The target was a DUF2383 domain-containing protein from Portibacter.

Target sequence: MDTIEIRSVLQDLIIRLKDAEEGFTTIANGTRDVKLEKWCRKFAEDRHEMHSELEEYSQSLSGDPTVKTSILGEMHRLFINFKLNFVDSDIPGLVDEIERGASKLLKDYENALASVELPTDILSTFISHKTVIEVELERMLEMKKNYLTPK

Starting binder sequence: SSERLRLLLAFAVIKAFFYQDYDEAIRLVEQVIEEAGDSDEERAIAAFAREFLPLLKEKRREYRRRRRRRRRR

Computed backbone of the complex, before any changes:
Amino acid sequence: MDTIEIRSVLQDLIIRLKDAEEGFTTIANGTRDVKLEKWCRKFAEDRHEMHSELEEYSQSLSGDPTVKTSILGEMHRLFINFKLNFVDSDIPGLVDEIERGASKLLKDYENALASVELPTDILSTFISHKTVIEVELERMLEMKKNYLTPK
Amino acid sequence: SSERLRLLLAFAVIKAFFYQDYDEAIRLVEQVIEEAGDSDEERAIAAFAREFLPLLKEKRREYRRRRRRRRRR
Repeated sequence: MDTIEIRSVLQDLIIRLKDAEEGFTTIANGTRDVKLEKWCRKFAEDRHEMHSELEEYSQSLSGDPTVKTSILGEMHRLFINFKLNFVDSDIPGLVDEIERGASKLLKDYENALASVELPTDILSTFISHKTVIEVELERMLEMKKNYLTPK
Repeated sequence: SSERLRLLLAFAVIKAFFYQDYDEAIRLVEQVIEEAGDSDEERAIAAFAREFLPLLKEKRREYRRRRRRRRRR
């Protein structure tokens, strides 16, 4: 087992998940659409839980160098200060791009699974995360239909 | 128009946080800053963009540092 490779793979996924949490939080803060807000806050919660699980594993492997990836607080203060609503101009197009981003994250998990041999417990965690993302993708498709065909 | 500027910001958020395409996100935010007119609404959008830009640049530096380390190893 190559601990350096495993740690590198975990760090890449952790950063992707933190970015996705920030993205969904930013969209939720930037919309007046109640449904979009609720979905995005749930997706952000899921991403938070996912990167927390991976962070615990990464920490257990070798004690850590703390990697600061956080602009989450800075983005939050930005929206509090400006209260800007900016995502409602083309919600169907936005949801298309979110779906594509989630599909890319799913592929990042698949690539990670193929690139390194993982212990069984982290392997099951990756599979669980993929399942959550797959369920979210199905809901994004339903959501997209809702905005493209209003009646 | 303010609707166009809002759309550019939304796309910048997508590029940055869902694609890690910080170069495009920064370009879009710079475009918002450059194209905003003098209305109160467009000035507010530009002010938001000006605060967002350094955060994106920080994310880009971290991303570039991460990729450099991976290639060297």

All structures and binding effects described here were computed, not measured.

The first variant changed binder lysine 59 to histidine. In helix 3, the lysine formed a salt bridge with target Asp19, hydrogen-bonded to the Thr69 backbone and lay against Ile71. Compared with the parent sequence, the variant showed a loss of predicted affinity. Only the Ile71 contact survived, probably because histidine is shorter and mostly uncharged.

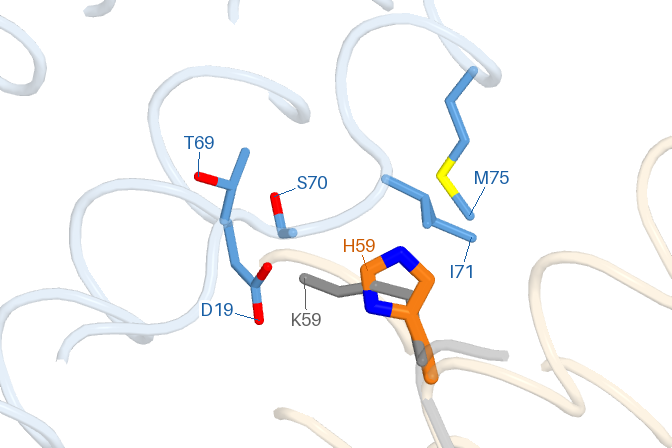
Lysine 59 (gray) to histidine (orange), with target Asp19, Thr69 and Ile71 in blue. In every panel, a dashed line is a polar contact in that particular model; the discussion ignores those that don't recur across predictions.

Leucine 9 to alanine shortened a helix 1 side chain that rested on target Phe86. This variant was expected to bind far more weakly than the parent sequence. Alanine still reached Phe86, but a methyl group presumably covered much less of the ring.

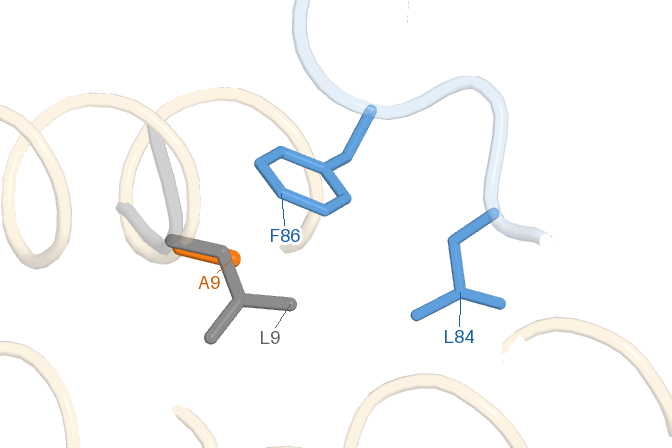
Leucine 9 to alanine, beside target Leu84 and Phe86.

Valine 13 to tryptophan enlarged a helix 1 residue touching target Thr26 and Phe86. The binder ranked far below the parent sequence in predicted binding. Tryptophan added contacts with Gly23 and Phe79, but binder Tyr22 lost its hydrogen bond to target Asp19, suggesting that the bulky ring displaced its surroundings.

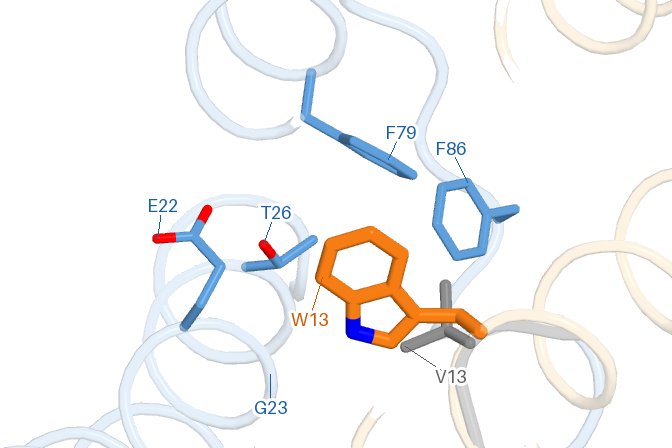
Valine 13 to tryptophan, near target Gly23, Thr26, Phe79 and Phe86.

Phenylalanine 17 to arginine replaced a helix 1 ring lying against target Asp19, Glu22, Gly23, Ile71 and Met75. The variant showed sharply reduced binding in the model. Arginine formed salt bridges with Asp19 and Glu22 but left Ile71, and binder Leu9 lost target Phe86. The charge pairs apparently could not repay the loss of aromatic packing.

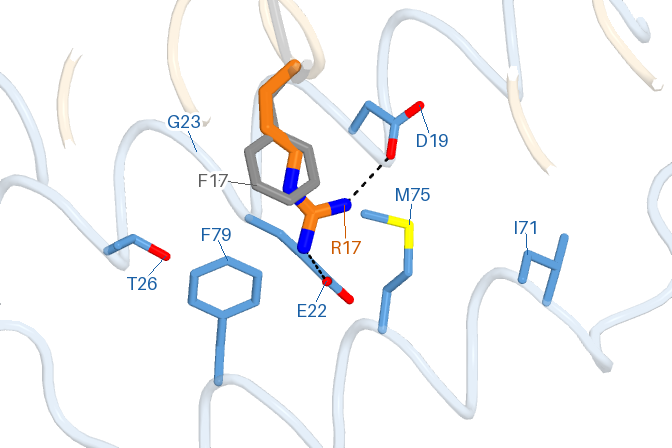
Phenylalanine 17 to arginine, among target Asp19, Glu22, Ile71 and Met75.

Phenylalanine 18 to tyrosine added a hydroxyl to a helix 1 ring contacting target Ala20, Gly23, Phe24 and Ile27. The prediction was that this binder would hold the target less tightly. Tyrosine hydrogen-bonded to the Phe24 backbone and traded Ile27 for Ile98. This largely nonpolar pocket may have accommodated the hydroxyl poorly.

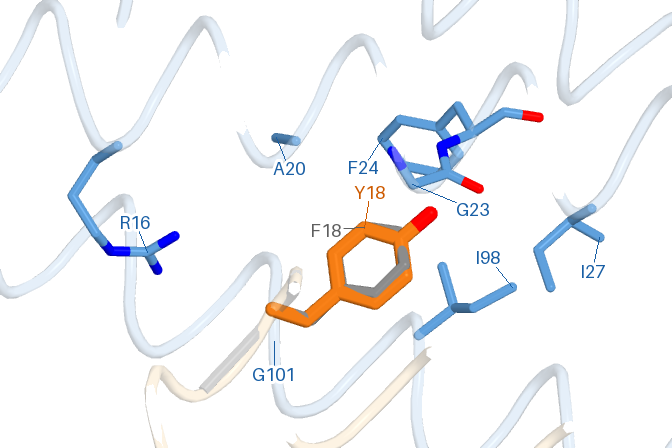
Phenylalanine 18 to tyrosine, with target Ala20, Phe24, Ile27 and Ile98.

Glutamine 20 to leucine altered the loop after helix 1, where the glutamine leaned on target Arg16. According to the prediction, the variant bound far worse than the parent sequence. Leucine kept that contact, while binder Leu9 and Ala10 lost target Phe86 and Val87, respectively. A polar group may suit the arginine better, though the contacts did not explain so large a drop.

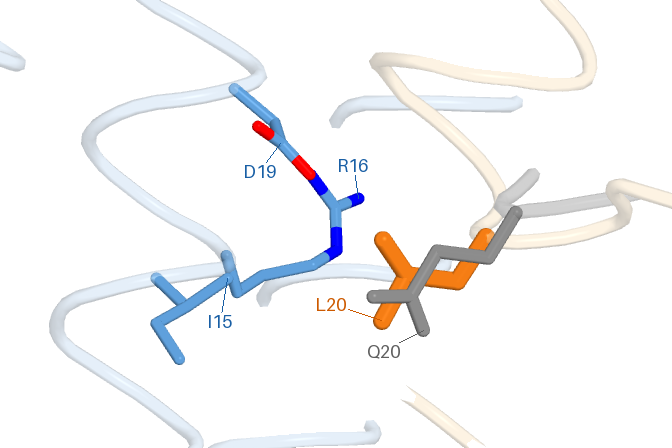
Glutamine 20 to leucine, next to target Arg16.

Phenylalanine 11 to tyrosine modified a helix 1 ring that touched target Glu97. Relative to the parent sequence, this binder gained predicted affinity. Tyrosine kept Glu97 and also reached Leu94, and a hydroxyl plausibly suited this acidic neighborhood. The variant became the parent sequence.

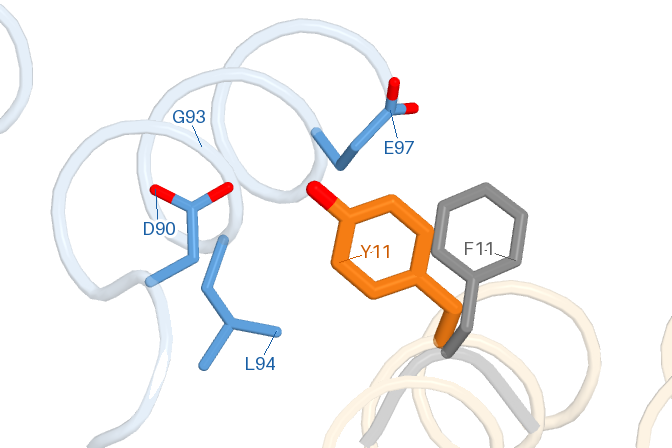
Phenylalanine 11 to tyrosine, near target Asp90, Leu94 and Glu97.

Tyrosine 19 to glutamine came at the end of helix 1, where the tyrosine hydrogen-bonded to the side chain and backbone of target Glu97 and lay against Arg100 and Gly101. Stronger binding was expected for this variant. Glutamine preserved the bonds to Glu97, its backbone bonded to Lys104, and binder Arg6 gained a salt bridge with target Asp88. A slimmer polar residue may have let the helix settle better. The new parent sequence carried both Tyr11 and Gln19.

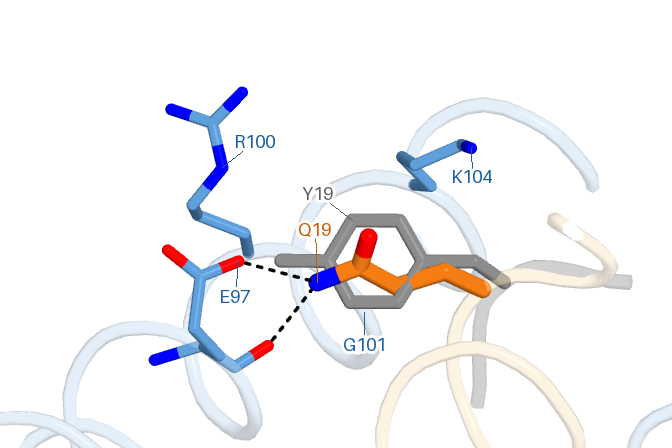
Tyrosine 19 to glutamine, with target Glu97, Arg100 and Lys104.

Alanine 10 to glycine removed a helix 1 methyl group that met target Phe86 and Leu94. The binder fell below the parent sequence in predicted binding. Glycine only grazed those residues, and it probably made the helix less stable too.

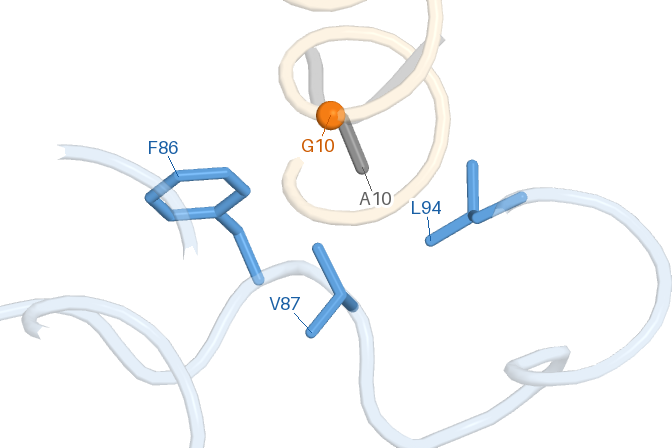
Alanine 10 to glycine, beside target Phe86 and Leu94.

Phenylalanine 48 to leucine exchanged a helix 3 ring nestled against target Leu78, Phe79 and Phe82. The variant showed greatly reduced computed binding. Leucine touched the same residues, so the likely deficit was in fit, with a smaller, branched group replacing a broad aromatic face.

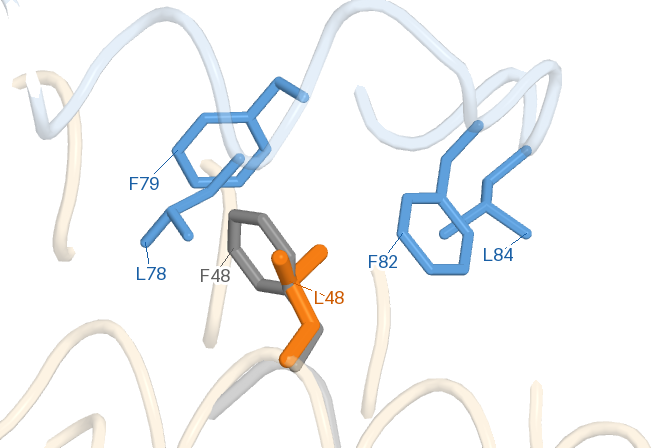
Phenylalanine 48 to leucine, against target Leu78, Phe79 and Phe82.

Glutamine 19 to aspartate put a charge on the binder residue that hydrogen-bonded to target Glu97 and Lys104. This binder was modelled as holding the target less tightly. Those bonds disappeared, and the new carboxylate sat near Glu97, which presumably repelled it. Tyrosine and glutamine could each donate a side-chain hydrogen bond, whereas aspartate could not.

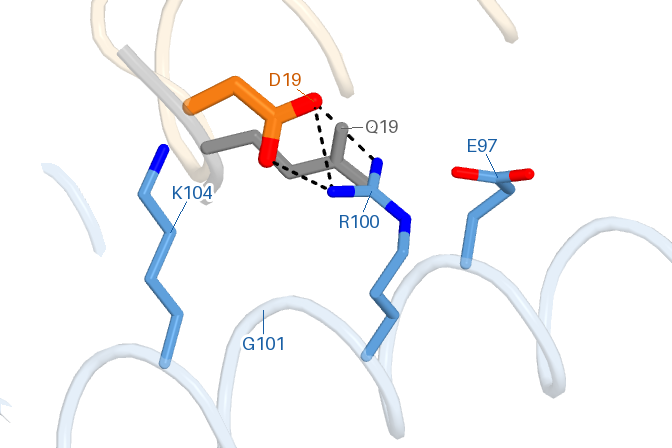
Glutamine 19 to aspartate, near target Glu97 and Lys104.

Glutamate 3 to isoleucine changed a residue near the start of helix 1 that touched target Ser89. By the prediction, the variant bound worse than the parent sequence. Isoleucine found no lasting partner, and the salt bridge from binder Arg6 to target Asp88 was lost. This polar edge seemingly offered little to a hydrophobic side chain.

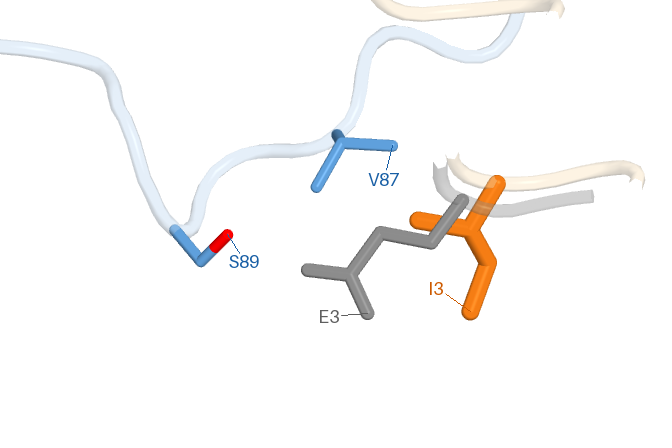
Glutamate 3 to isoleucine, near target Val87 and Ser89.

Phenylalanine 48 to methionine placed a flexible chain where the binder's ring met target Leu78, Phe79 and Phe82. Against the parent sequence, the binder lost predicted affinity, though less than with leucine. The same neighbors remained in contact. Methionine perhaps adapted better than leucine without matching the ring.

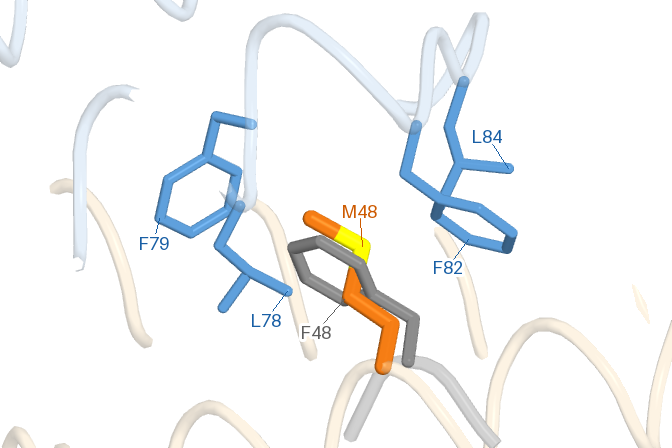
Phenylalanine 48 to methionine, against target Leu78, Phe79 and Phe82.

Tyrosine 11 to arginine replaced a binder residue that, in the parent sequence, hydrogen-bonded to target Asp90 and contacted Leu94 and Glu97. The variant was expected to bind about as well as its parent, and it was not carried forward. Arginine merely brushed Leu94, so tyrosine's particular contacts appeared dispensable. A positive charge near the acidic residues may have compensated.

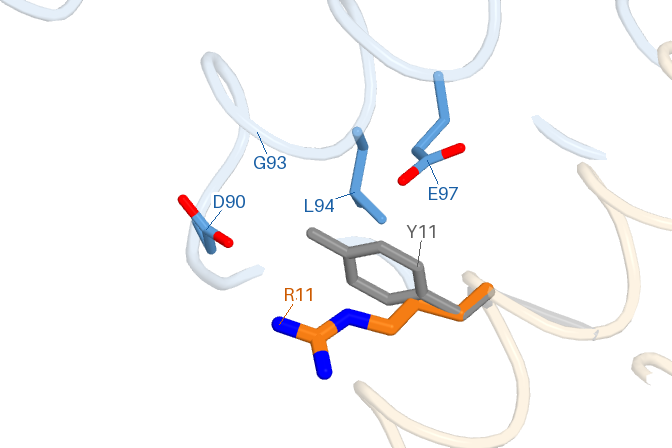
Tyrosine 11 to arginine, near target Asp90, Leu94 and Glu97.

Valine 13 to aspartate introduced an acid where the binder touched target Thr26, Phe79 and Phe86. In predicted binding it ranked alongside the parent sequence, which was retained. Aspartate gave up the packing but hydrogen-bonded to Thr26, possibly an even trade. Given the tryptophan result, size seemed to matter more here than polarity.

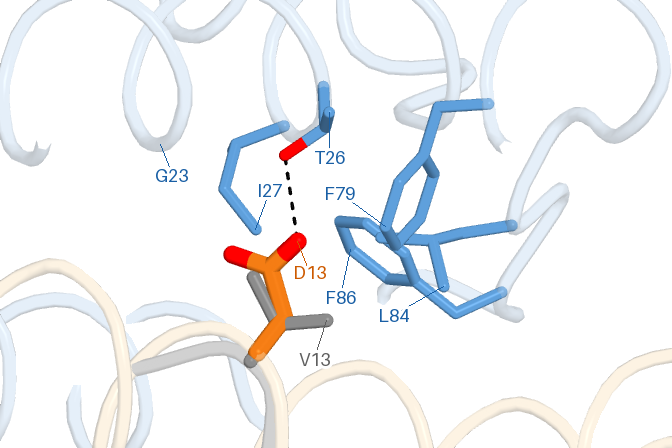
Valine 13 to aspartate, with target Thr26, Phe79 and Phe86.

Leucine 56 to isoleucine reshaped a helix 3 side chain resting on target Met75. The variant showed essentially unchanged binding in the model, and leucine stayed. Isoleucine scarcely reached Met75, suggesting that this contact contributed little.

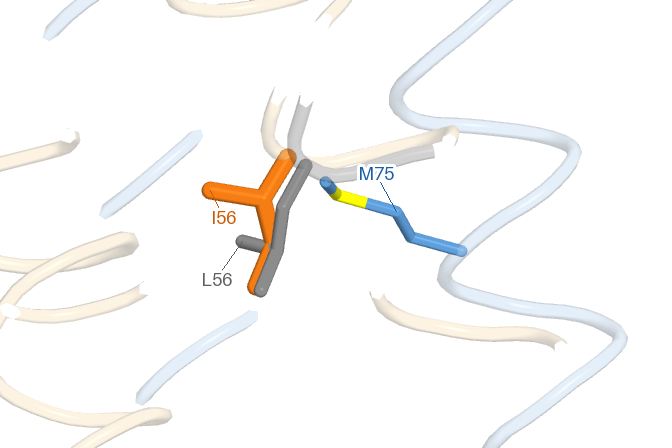
Leucine 56 to isoleucine, beside target Met75.

Phenylalanine 18 to isoleucine removed the binder ring set among target Ala20, Gly23, Phe24, Ile27 and Ile98. The binder was predicted to hold the target much as before, and the mutation was not kept. Isoleucine retained Phe24 and Ile98, and its backbone hydrogen-bonded to Arg16. The pocket apparently accepted a smaller nonpolar group more readily than tyrosine's added hydroxyl.

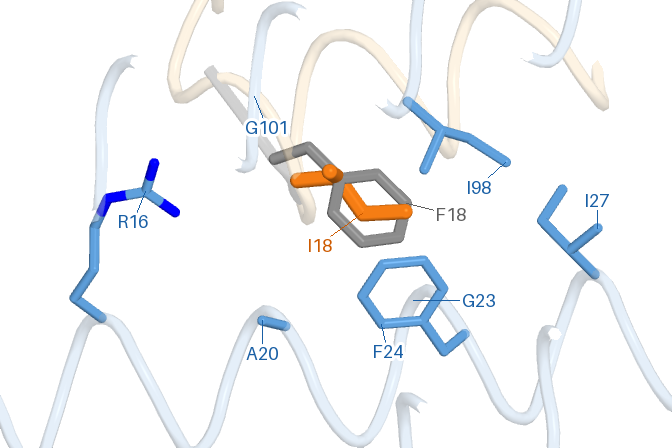
Phenylalanine 18 to isoleucine, with target Arg16, Phe24 and Ile98.

Leucine 55 to valine shortened a helix 3 residue lying against target Glu74 and Met75. According to the prediction, the variant bound worse than the parent sequence. Valine touched Ile71 and Glu74 but missed Met75, while binder Phe17 lost target Leu72 and Phe79. Leucine's reach may have supported this whole cluster.

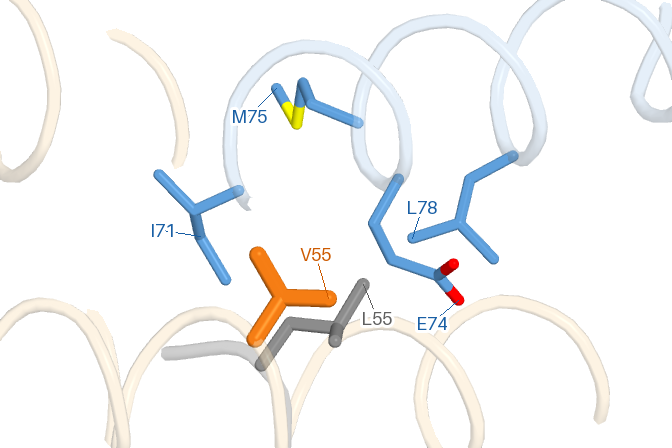
Leucine 55 to valine, near target Ile71, Glu74 and Met75.

The best design combined phenylalanine 11 to tyrosine with tyrosine 19 to glutamine. Its predicted binding was far better than that of the starting binder, and its modelled interface was confident.

Final binder sequence: SSERLRLLLAYAVIKAFFQQDYDEAIRLVEQVIEEAGDSDEERAIAAFAREFLPLLKEKRREYRRRRRRRRRR

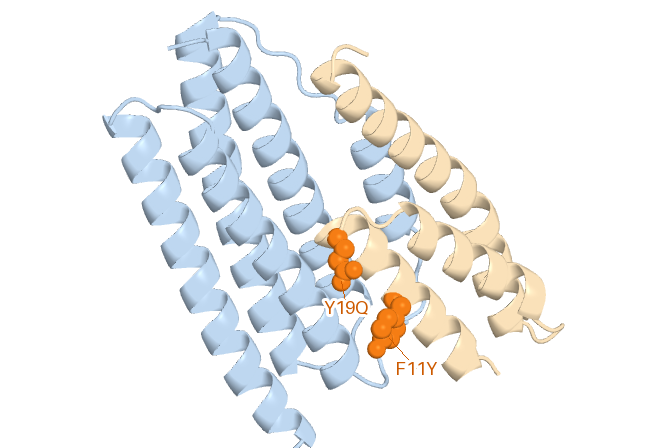
The final complex, with the target in pale blue, the binder in pale orange and the mutated side chains as orange spheres.

Overall, the predictions favored a hydrophobic core supplied by binder helices 1 and 3. They called for aromatic rings at Phe17, against target Gly23 and Met75, and at Phe48, against target Leu78, Phe79 and Phe82. Binder Leu9 and Ala10 were best left covering target Phe86, and Leu55 reaching target Met75. Position 18 suited phenylalanine or isoleucine, position 13 a small side chain, and position 56 either leucine or isoleucine.

Around that core, the predictions favored polar binder residues: glutamate at 3 by target Ser89, tyrosine or arginine at 11 near target Asp90 and Glu97, glutamine at 19 bonding to target Glu97, glutamine at 20 by target Arg16, and lysine at 59 paired with target Asp19. Binder Arg6, Lys15, Arg66 and Arg70 also paired with target acids but were never varied.

The changes to avoid, by these predictions, were trimming positions 9, 10, 48 or 55, crowding position 13, and putting arginine at 17, tyrosine at 18, an acid at 19, histidine at 59 or hydrophobic residues at 3 and 20.